# Mutating a minibinder against an Actinomycetes DUF4326 domain-containing protein

Target sequence: MPERIQRRRTKGWRLPEGAVIVDRTSRWGNPFKVGSLVMEPGPYNSPTCPYSGFMEPGTYRWTGMGGPYGYVIREVRDAEDATALFRAYVEFHDDEWPPEGIRRELGGKDLACFCALPADGEPDHCHRSVLMEIANSEEPAHV

Starting binder: RRYFLVNNYPRALNYLEVLAVARRLAESGVPEESIKRIVRLMKRYFGLIRRNRRRRERLSAELKRAVRALLEAVEQGDPGGIDDFVDVMERLLQ

Computed backbone of the complex, before any changes:
Amino acid sequence: MPERIQRRRTKGWRLPEGAVIVDRTSRWGNPFKVGSLVMEPGPYNSPTCPYSGFMEPGTYRWTGMGGPYGYVIREVRDAEDATALFRAYVEFHDDEWPPEGIRRELGGKDLACFCALPADGEPDHCHRSVLMEIANSEEPAHV
Amino acid sequence: RRYFLVNNYPRALNYLEVLAVARRLAESGVPEESIKRIVRLMKRYFGLIRRNRRRRERLSAELKRAVRALLEAVEQGDPGGIDDFVDVMERLLQ
Repeated sequence: MPERIQRRRTKGWRLPEGAVIVDRTSRWGNPFKVGSLVMEPGPYNSPTCPYSGFMEPGTYRWTGMGGPYGYVIREVRDAEDATALFRAYVEFHDDEWPPEGIRRELGGKDLACFCALPADGEPDHCHRSVLMEIANSEEPAHV
Repeated sequence: RRYFLVNNYPRALNYLEVLAVARRLAESGVPEESIKRIVRLMKRYFGLIRRNRRRRERLSAELKRAVRALLEAVEQGDPGGIDDFVDVMERLLQ
């Protein structure tokens, strides 16, 4: 049964054989870092963004192929937020994060990240648990 | 200054674009299943654009044209607008 592993920085700690590193030192890292900025849908009637590439926190409007749309630029709040953002991102971008590829490469393997393991019965606020779920589940009926 | 999507900025914009189109379709009364189908085609086409850097500008213009025609048809109550969009997108994806 695959397990979640906390990668340690202490002298002498070694990655268990067969485990896969999924922190930011690998391709499996969470792109949503606590304290970094994220863009997400926002109110339709927002002020127009000053220019392409403007990246300050706030609520903005832009006009695209489907007309105007609102969005928010904000900081990633904490590990729980970063994990929820990762789940939404991976689920939406199934062309770059195909579930079958995740199952093929990570299925049945222990996943290691620097994040602390949760106490018994507590949620794991780390994207390793999102990857673990996807890697070790049958693909659901298409929704 | 912190920047979450420096290396994923185009993908964030694609996501917002798809949601904006989906919202307009819903406001025009398009059934949810049809919206999902349209969204899937758009996502596949963004994948095509990403894999074809030399043709990116042309492929983007084709998508914009197809989406504009779709929205105009749906908002005018044209019953064939969705099927026309699907046909165009499937042809472009081949």

Every structure and change in binding described here is predicted by computation, not measured.

## Round 1: R to L at position 1, R to M at 11, L to K at 19, R to Y at 24

Q: Is the binder improved by these four mutations?

A: It appears not; predicted binding worsens sharply, with no reliable placement on the target. Binder R11 had a salt bridge to target E96, L19 rested on target P41, and R24 hydrogen-bonded to the target's G66 backbone. Any of these losses could matter.

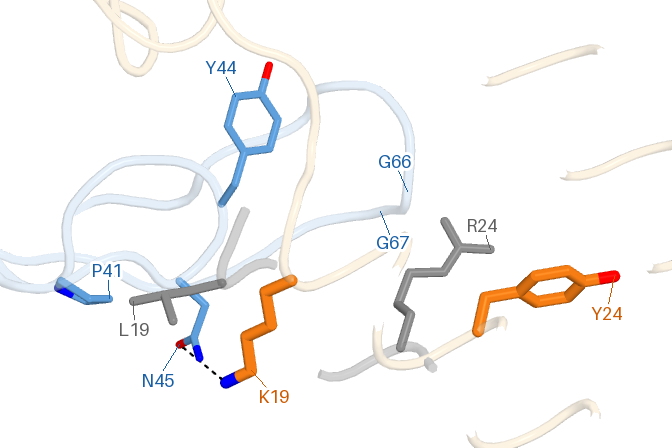
Mutations at binder positions 19 and 24 near target P41 and G66, with old side chains gray, new ones orange and target residues blue. Each close-up shows one of several predicted models, with close polar atoms joined by dashes; the text follows the consensus of the predictions, so the two can differ.

## Round 2: Y to E at position 3, R to V at 11, Y to H at 15, E to D at 17

Q: What is this set likely to do to binding?

A: Likely diminish it greatly. The original residues met target M55, E96, F92 and Y69, respectively. The variant cannot be placed dependably, so no single mutation can be blamed.

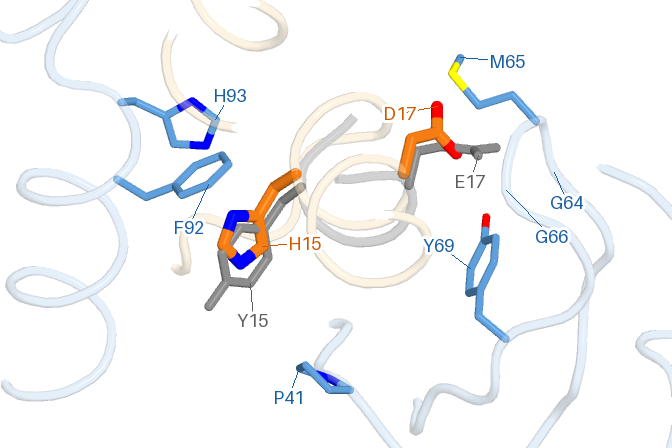
Mutations at positions 15 and 17 near target F92 and Y69.

## Round 3: F to E at position 4, E to D at 17

Q: Does this pair help, hurt, or leave binding alone?

A: It hurts badly in the prediction, leaving the docking uncertain. Binder F4 lay against target M39, and E17 hydrogen-bonded to the target's M65 backbone. Putting a charge beside methionine may be costly, but neither change is isolated.

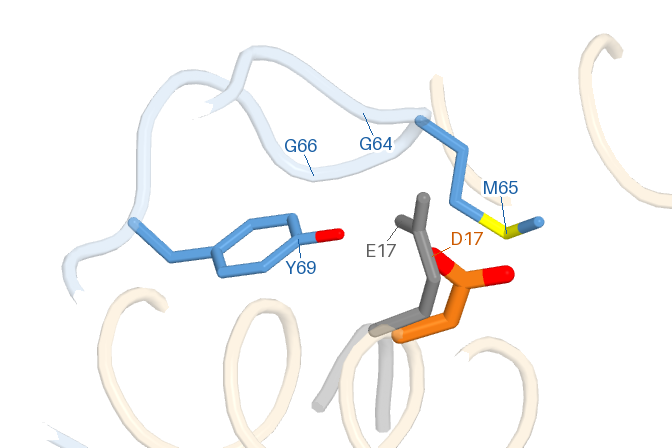
E to D at position 17 near target M65 and Y69.

## Round 4: L to P at position 16

Q: With budget only for variants that improve binding, does this one qualify?

A: It doesn't; predicted binding plunges, and no credible complex emerges. Binder L16 nestled among target M39, E40, P41, Y69 and Y71. Proline probably both underfills this largely hydrophobic patch and distorts the first helix.

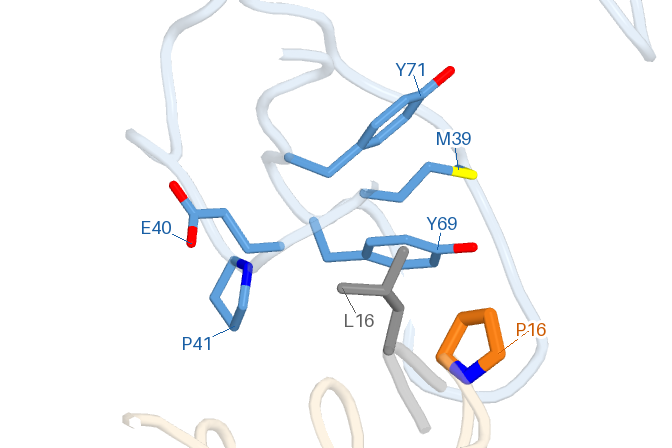
L to P at position 16 among target M39, P41, Y69 and Y71.

## Round 5: E to D at position 17, A to R at 26

Q: Suppose someone swaps in this pair. Is that an upgrade?

A: Yes, a predicted upgrade, and it becomes the working design. The shorter D17 trades a hydrogen bond to the target's M65 backbone for one to target Y69, while binder L13 gains contact with target W62 and Y71. Position 26 has no lasting contact either way, which points toward D17 without proving it responsible.

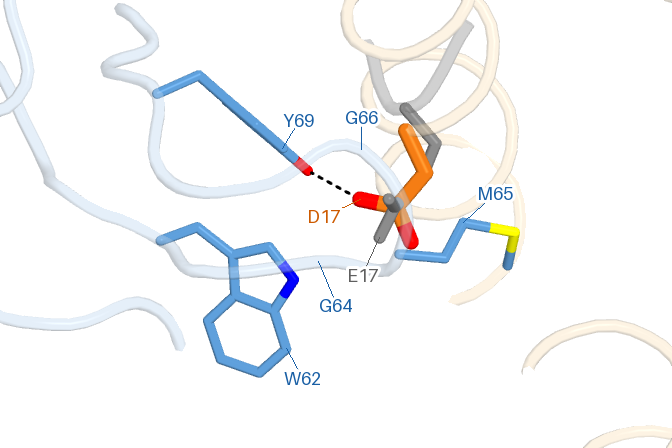
E to D at position 17 near target W62, M65 and Y69.

## Round 6: N to R at position 7, Y to H at 15, L to V at 19, K to R at 64

Q: Is the working design improved by these mutations?

A: It appears so; predicted binding rises, and all four carry forward. The binder shifts. Its Y15 leaned on target F92 and H93, whereas the smaller H15 hydrogen-bonds to H93 and the P47 backbone. V19 adds target P41 and P47 to its F92 contact, R64 sits more firmly on target M65, and R7 finds no steady partner. Credit belongs to the group.

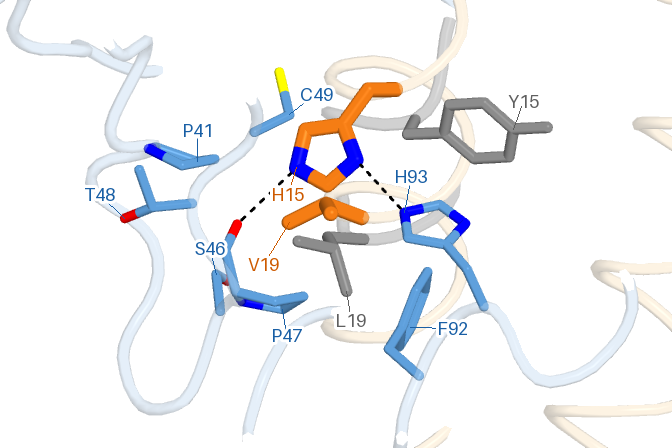
Mutations at positions 15 and 19 near target P47, F92 and H93.

## Round 7: R to Y at position 40

Q: What is this mutation likely to do to binding?

A: Likely diminish it severely, with no dependable binding mode. Binder R40, in the second helix, formed a salt bridge with target D94 and touched D95. Tyrosine lacks the positive charge this acidic loop seems to favor.

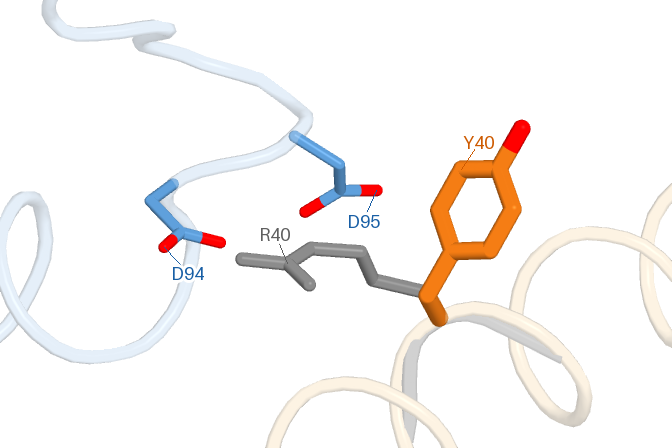
R to Y at position 40 beside target D94 and D95.

## Round 8: L to M at position 13, L to N at 16, A to T at 22, R to I at 23

Q: How does this set rate: helpful, harmful or neutral?

A: Very harmful in the model, which cannot settle on a placement. Binder L13, A22 and R23 touched target W62, F92 and P43, respectively. Polar asparagine in L16's hydrophobic patch is a plausible culprit, though it is not tested alone.

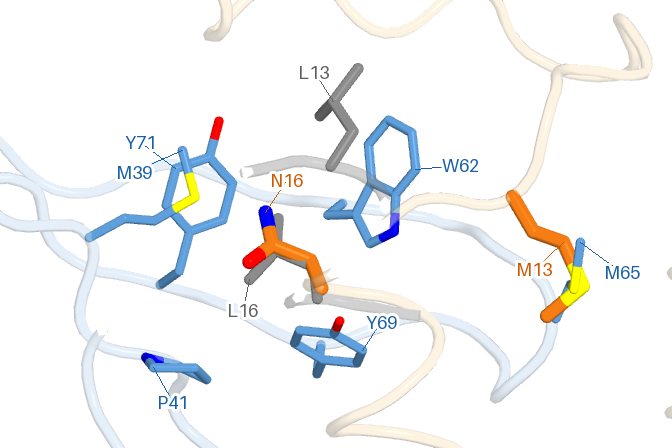
Mutations at positions 13 and 16 near target M39, W62 and Y71.

## Round 9: N to D at position 8, H to Y at 15, D to E at 17, V to L at 19

Q: Does this variant earn a place on a budget reserved for better binders?

A: It doesn't; predicted binding goes down. Position 8 lets go of target S52, and the other three revert to their larger starting residues. As the binder shifts, Y15 loses histidine's hydrogen bonds and L19 keeps only target P41, although E17 adds target G64 and Y69. Smaller residues may fit better near target P47.

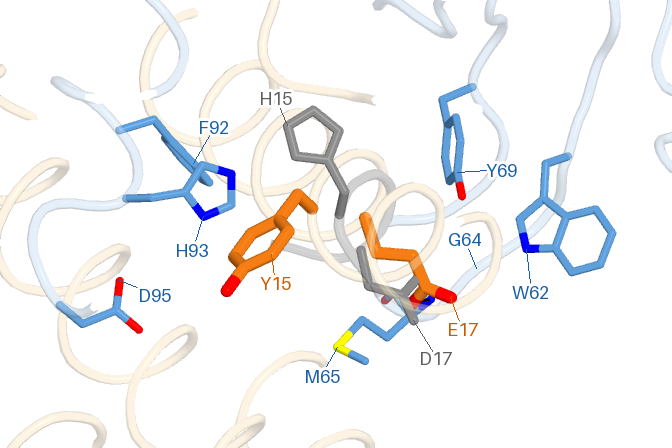
Mutations at positions 15 and 17 near target H93 and Y69.

## Round 10: V to S at position 6, A to N at 20

Q: Would swapping in this pair be an upgrade?

A: No, a large predicted downgrade, with no trustworthy docking. Binder V6 had no stable contact, while A20 sat against target G66 and Y69. The contacts do not reveal which mutation is responsible.

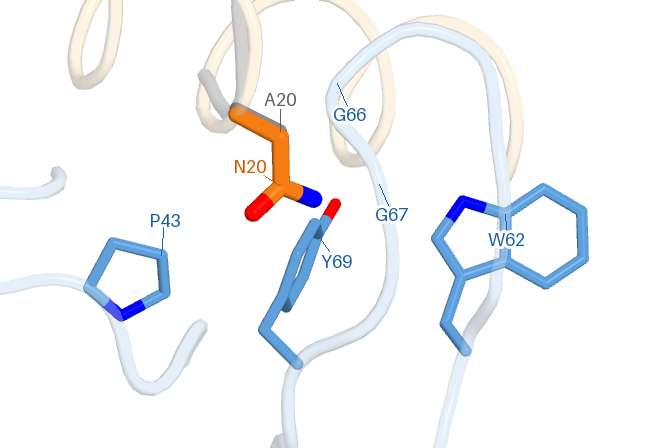
A to N at position 20 near target G66 and Y69.

## Round 11: F to Q at position 4, Y to F at 9, H to Y at 15, V to T at 18

Q: Is the binder improved by this combination?

A: It appears not; modelled binding worsens drastically and the placement becomes unreliable. Binder F4 had no steady partner, Y9 touched target Y51 and M55, and V18 touched target F92. Losing H15's hydrogen bonds may contribute, as may making position 18 polar.

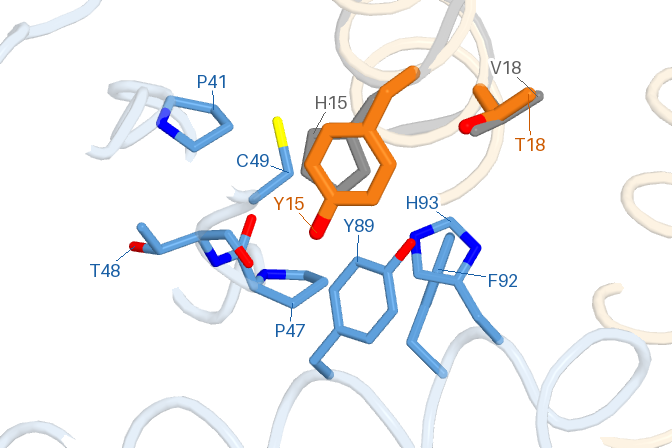
Mutations at positions 15 and 18 near target P47, F92 and H93.

## Round 12: Y to F at position 3, L to V at 5, A to L at 12, V to N at 21

Q: What are these mutations likely to do to binding?

A: Likely little, so they are not kept. Binder positions 3 and 5 stay unengaged, and L12 meets target M39 as alanine did. N21 leaves target M65 to hydrogen-bond with Y69, while H15 exchanges its bonds to target P47 and H93 for one to E96. Gains and losses may cancel.

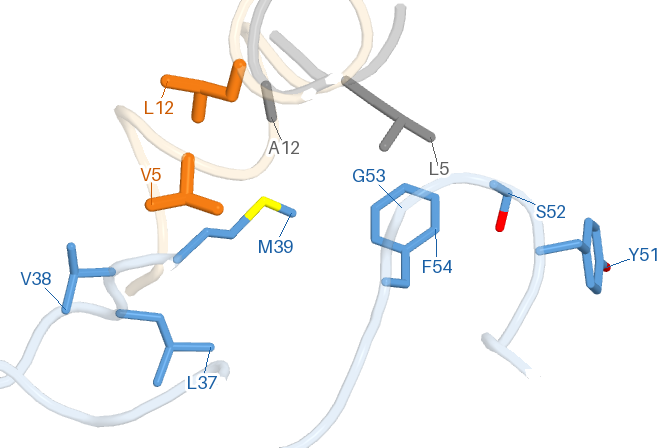
Mutations at positions 5 and 12 near target M39 and F54.

## Round 13: Y to L at position 9, A to N at 20, R to G at 23, E to R at 33

Q: Does this set help, hurt, or make no difference?

A: It helps, by prediction, and becomes the working design. Binder L9 adds target M39 to Y51 and M55, a hydrophobic cluster suited to leucine. N20 keeps target Y69, G23 gives up P43 and only grazes Y44, and R33 reaches target V143. The binder shifts, and its H15 now hydrogen-bonds to target Y89. N20, rejected in round 10, is evidently acceptable in this company.

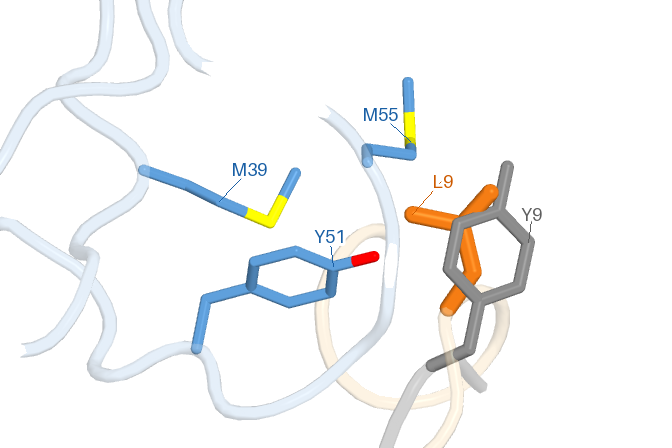
Y to L at position 9 among target M39, Y51 and M55.

## Round 14: F to H at position 4, L to M at 9, D to E at 17, V to S at 21

Q: If only improved binders get funded, does this one qualify?

A: It doesn't; expected binding falls steeply, without a convincing complex. Binder F4 and V21 had little or no contact, but L9 touched its hydrophobic cluster and D17 hydrogen-bonded to target W62 and Y69. The longer glutamate may disturb those bonds, though the cause remains open.

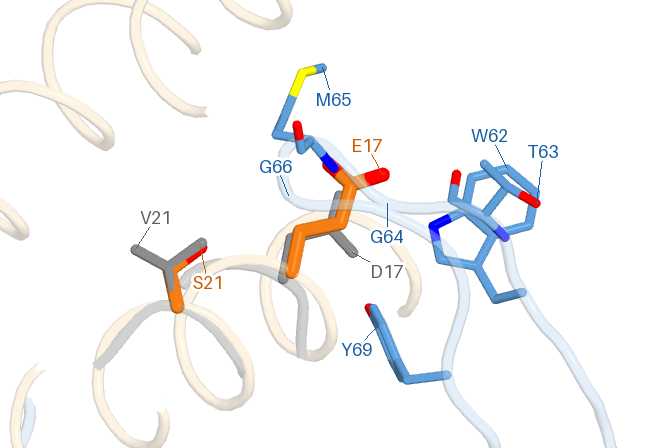
Mutations at positions 17 and 21 near target W62, G66 and Y69.

## Round 15: G to L at position 23, E to H at 27

Q: Suppose both go in. Is that an upgrade?

A: No, a major predicted downgrade. Binder L23 gains target S46, but H27 drops glutamate's contact with target Y44. Elsewhere, binder L9 loses target M39 and H15 loses its bond to target E96, suggesting that the disturbance spreads along the helix.

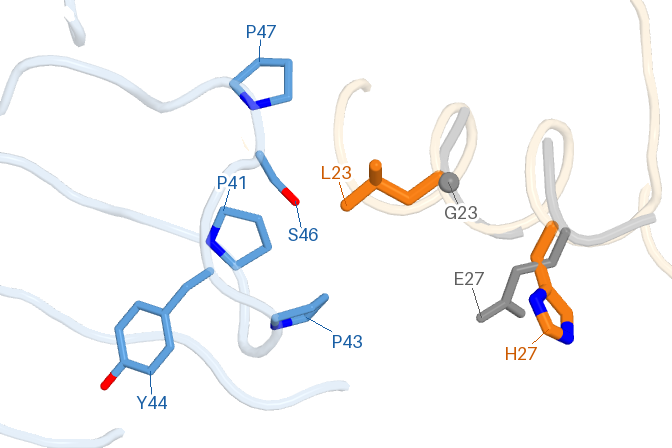
Mutations at positions 23 and 27 near target Y44 and S46.

## Round 16: L to D at position 16, V to F at 21

Q: Is the working design improved by this pair?

A: It appears not; predicted binding is far weaker, with no secure placement. Binder V21 only brushed target G66, but L16 lay among target M39, P41, Y69 and Y71. Burying a charge there is probably costly, consistent with the other replacements of L16.

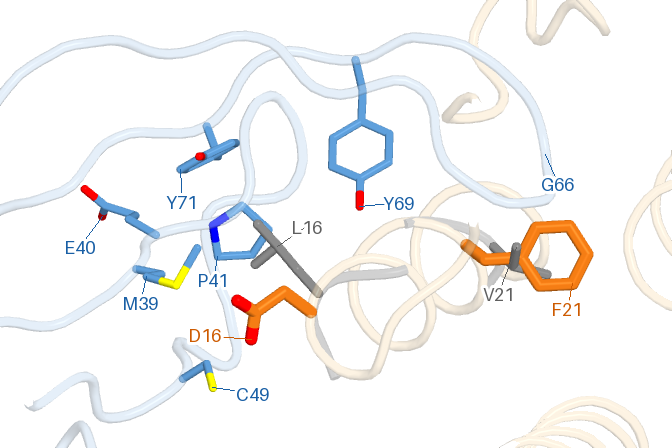
Mutations at positions 16 and 21 near target M39, G66 and Y69.

## Round 17: L to V at position 5, K to N at 43

Q: What is this pair likely to do to binding?

A: Likely diminish it heavily, leaving the docking unresolved. Binder K43 formed salt bridges with target D95 and E96 and hydrogen-bonded to H93. Short, neutral asparagine is the likelier cause, since L5 had no steady contact and V5 was tolerated in round 12.

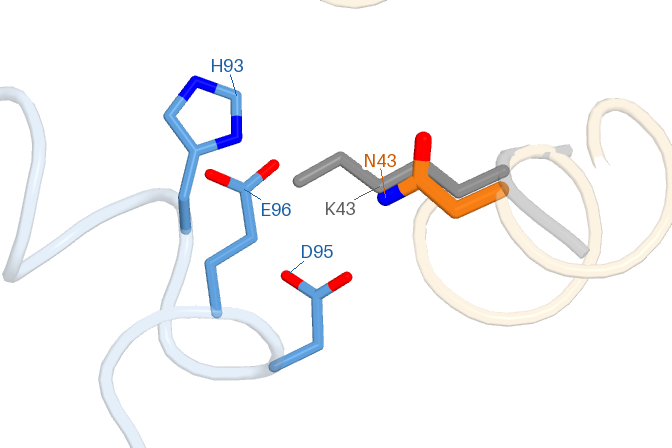
K to N at position 43 near target H93, D95 and E96.

## Round 18: F to E at position 4

Q: How does this mutation rate: helpful, harmful or neutral?

A: Helpful in the prediction, and it is kept. Binder F4 had no lasting contact and E4 merely skims target S52, so the contacts do not explain the gain. In round 3, when F4 still touched target M39, this mutation was part of a losing pair.

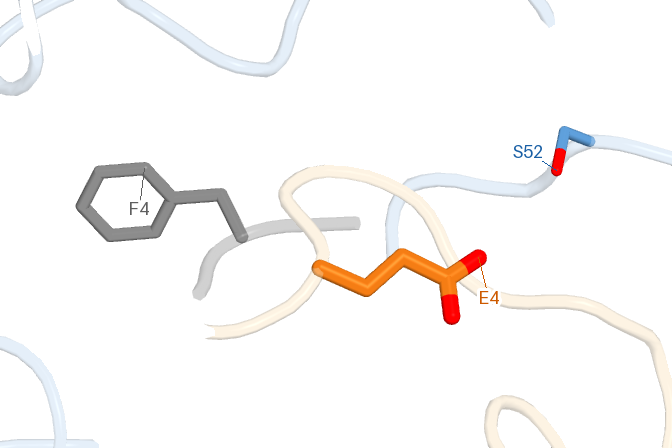
F to E at position 4 near target S52.

## Round 19: N to A at position 20

Q: On a budget for improvements only, does this mutation qualify?

A: It doesn't; predicted binding drops sharply, and the placement is no longer reliable. Binder N20 rested against target Y69. Alanine served in earlier designs, so the shifted arrangement may depend on asparagine's extra reach.

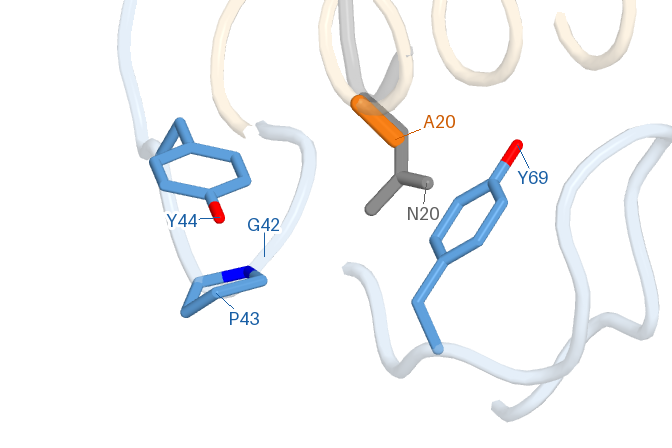
N to A at position 20 near target P43 and Y69.

## The final design

The best design combines the mutations of rounds 5, 6, 13 and 18. It is predicted to bind far better than the start, with a confidently modelled interface.

Final binder: RRYELVRNLPRALNHLDVVNVAGRLRESGVPERSIKRIVRLMKRYFGLIRRNRRRRERLSAELRRAVRALLEAVEQGDPGGIDDFVDVMERLLQ

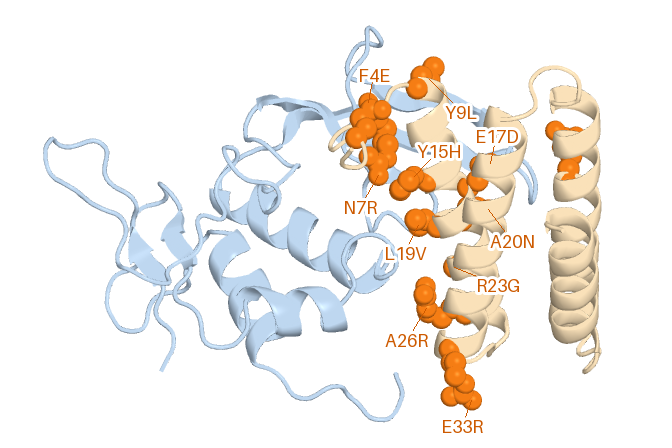
The final complex, with the target pale blue, the binder pale orange and side chains that differ from the start as orange spheres.

## What this target wants

The predictions favor a hydrophobic face on the binder's first helix: L9, L13 and especially L16 cover target M39 and the surrounding P41, Y51, M55, W62, Y69 and Y71. Compact V19 fits among target P41, P47 and F92. Binder F46, L63 and V67 surround target M65.

Polar residues complete the fit, with binder H15 bonding to target Y89 and E96, D17 to W62 and Y69, and E27 to Y44, while N20 rests on Y69. The target's acidic D94 to E96 loop favors positive partners, supplied by binder R7, K36, R40 and K43.

The predictions argue against proline at position 16, tyrosine at 40 and, in the final arrangement, alanine at 20. Less directly, they discourage polar or charged residues at 16, losing the charge at 43, restoring the larger residues at 15, 17 and 19, and pairing leucine at 23 with histidine at 27.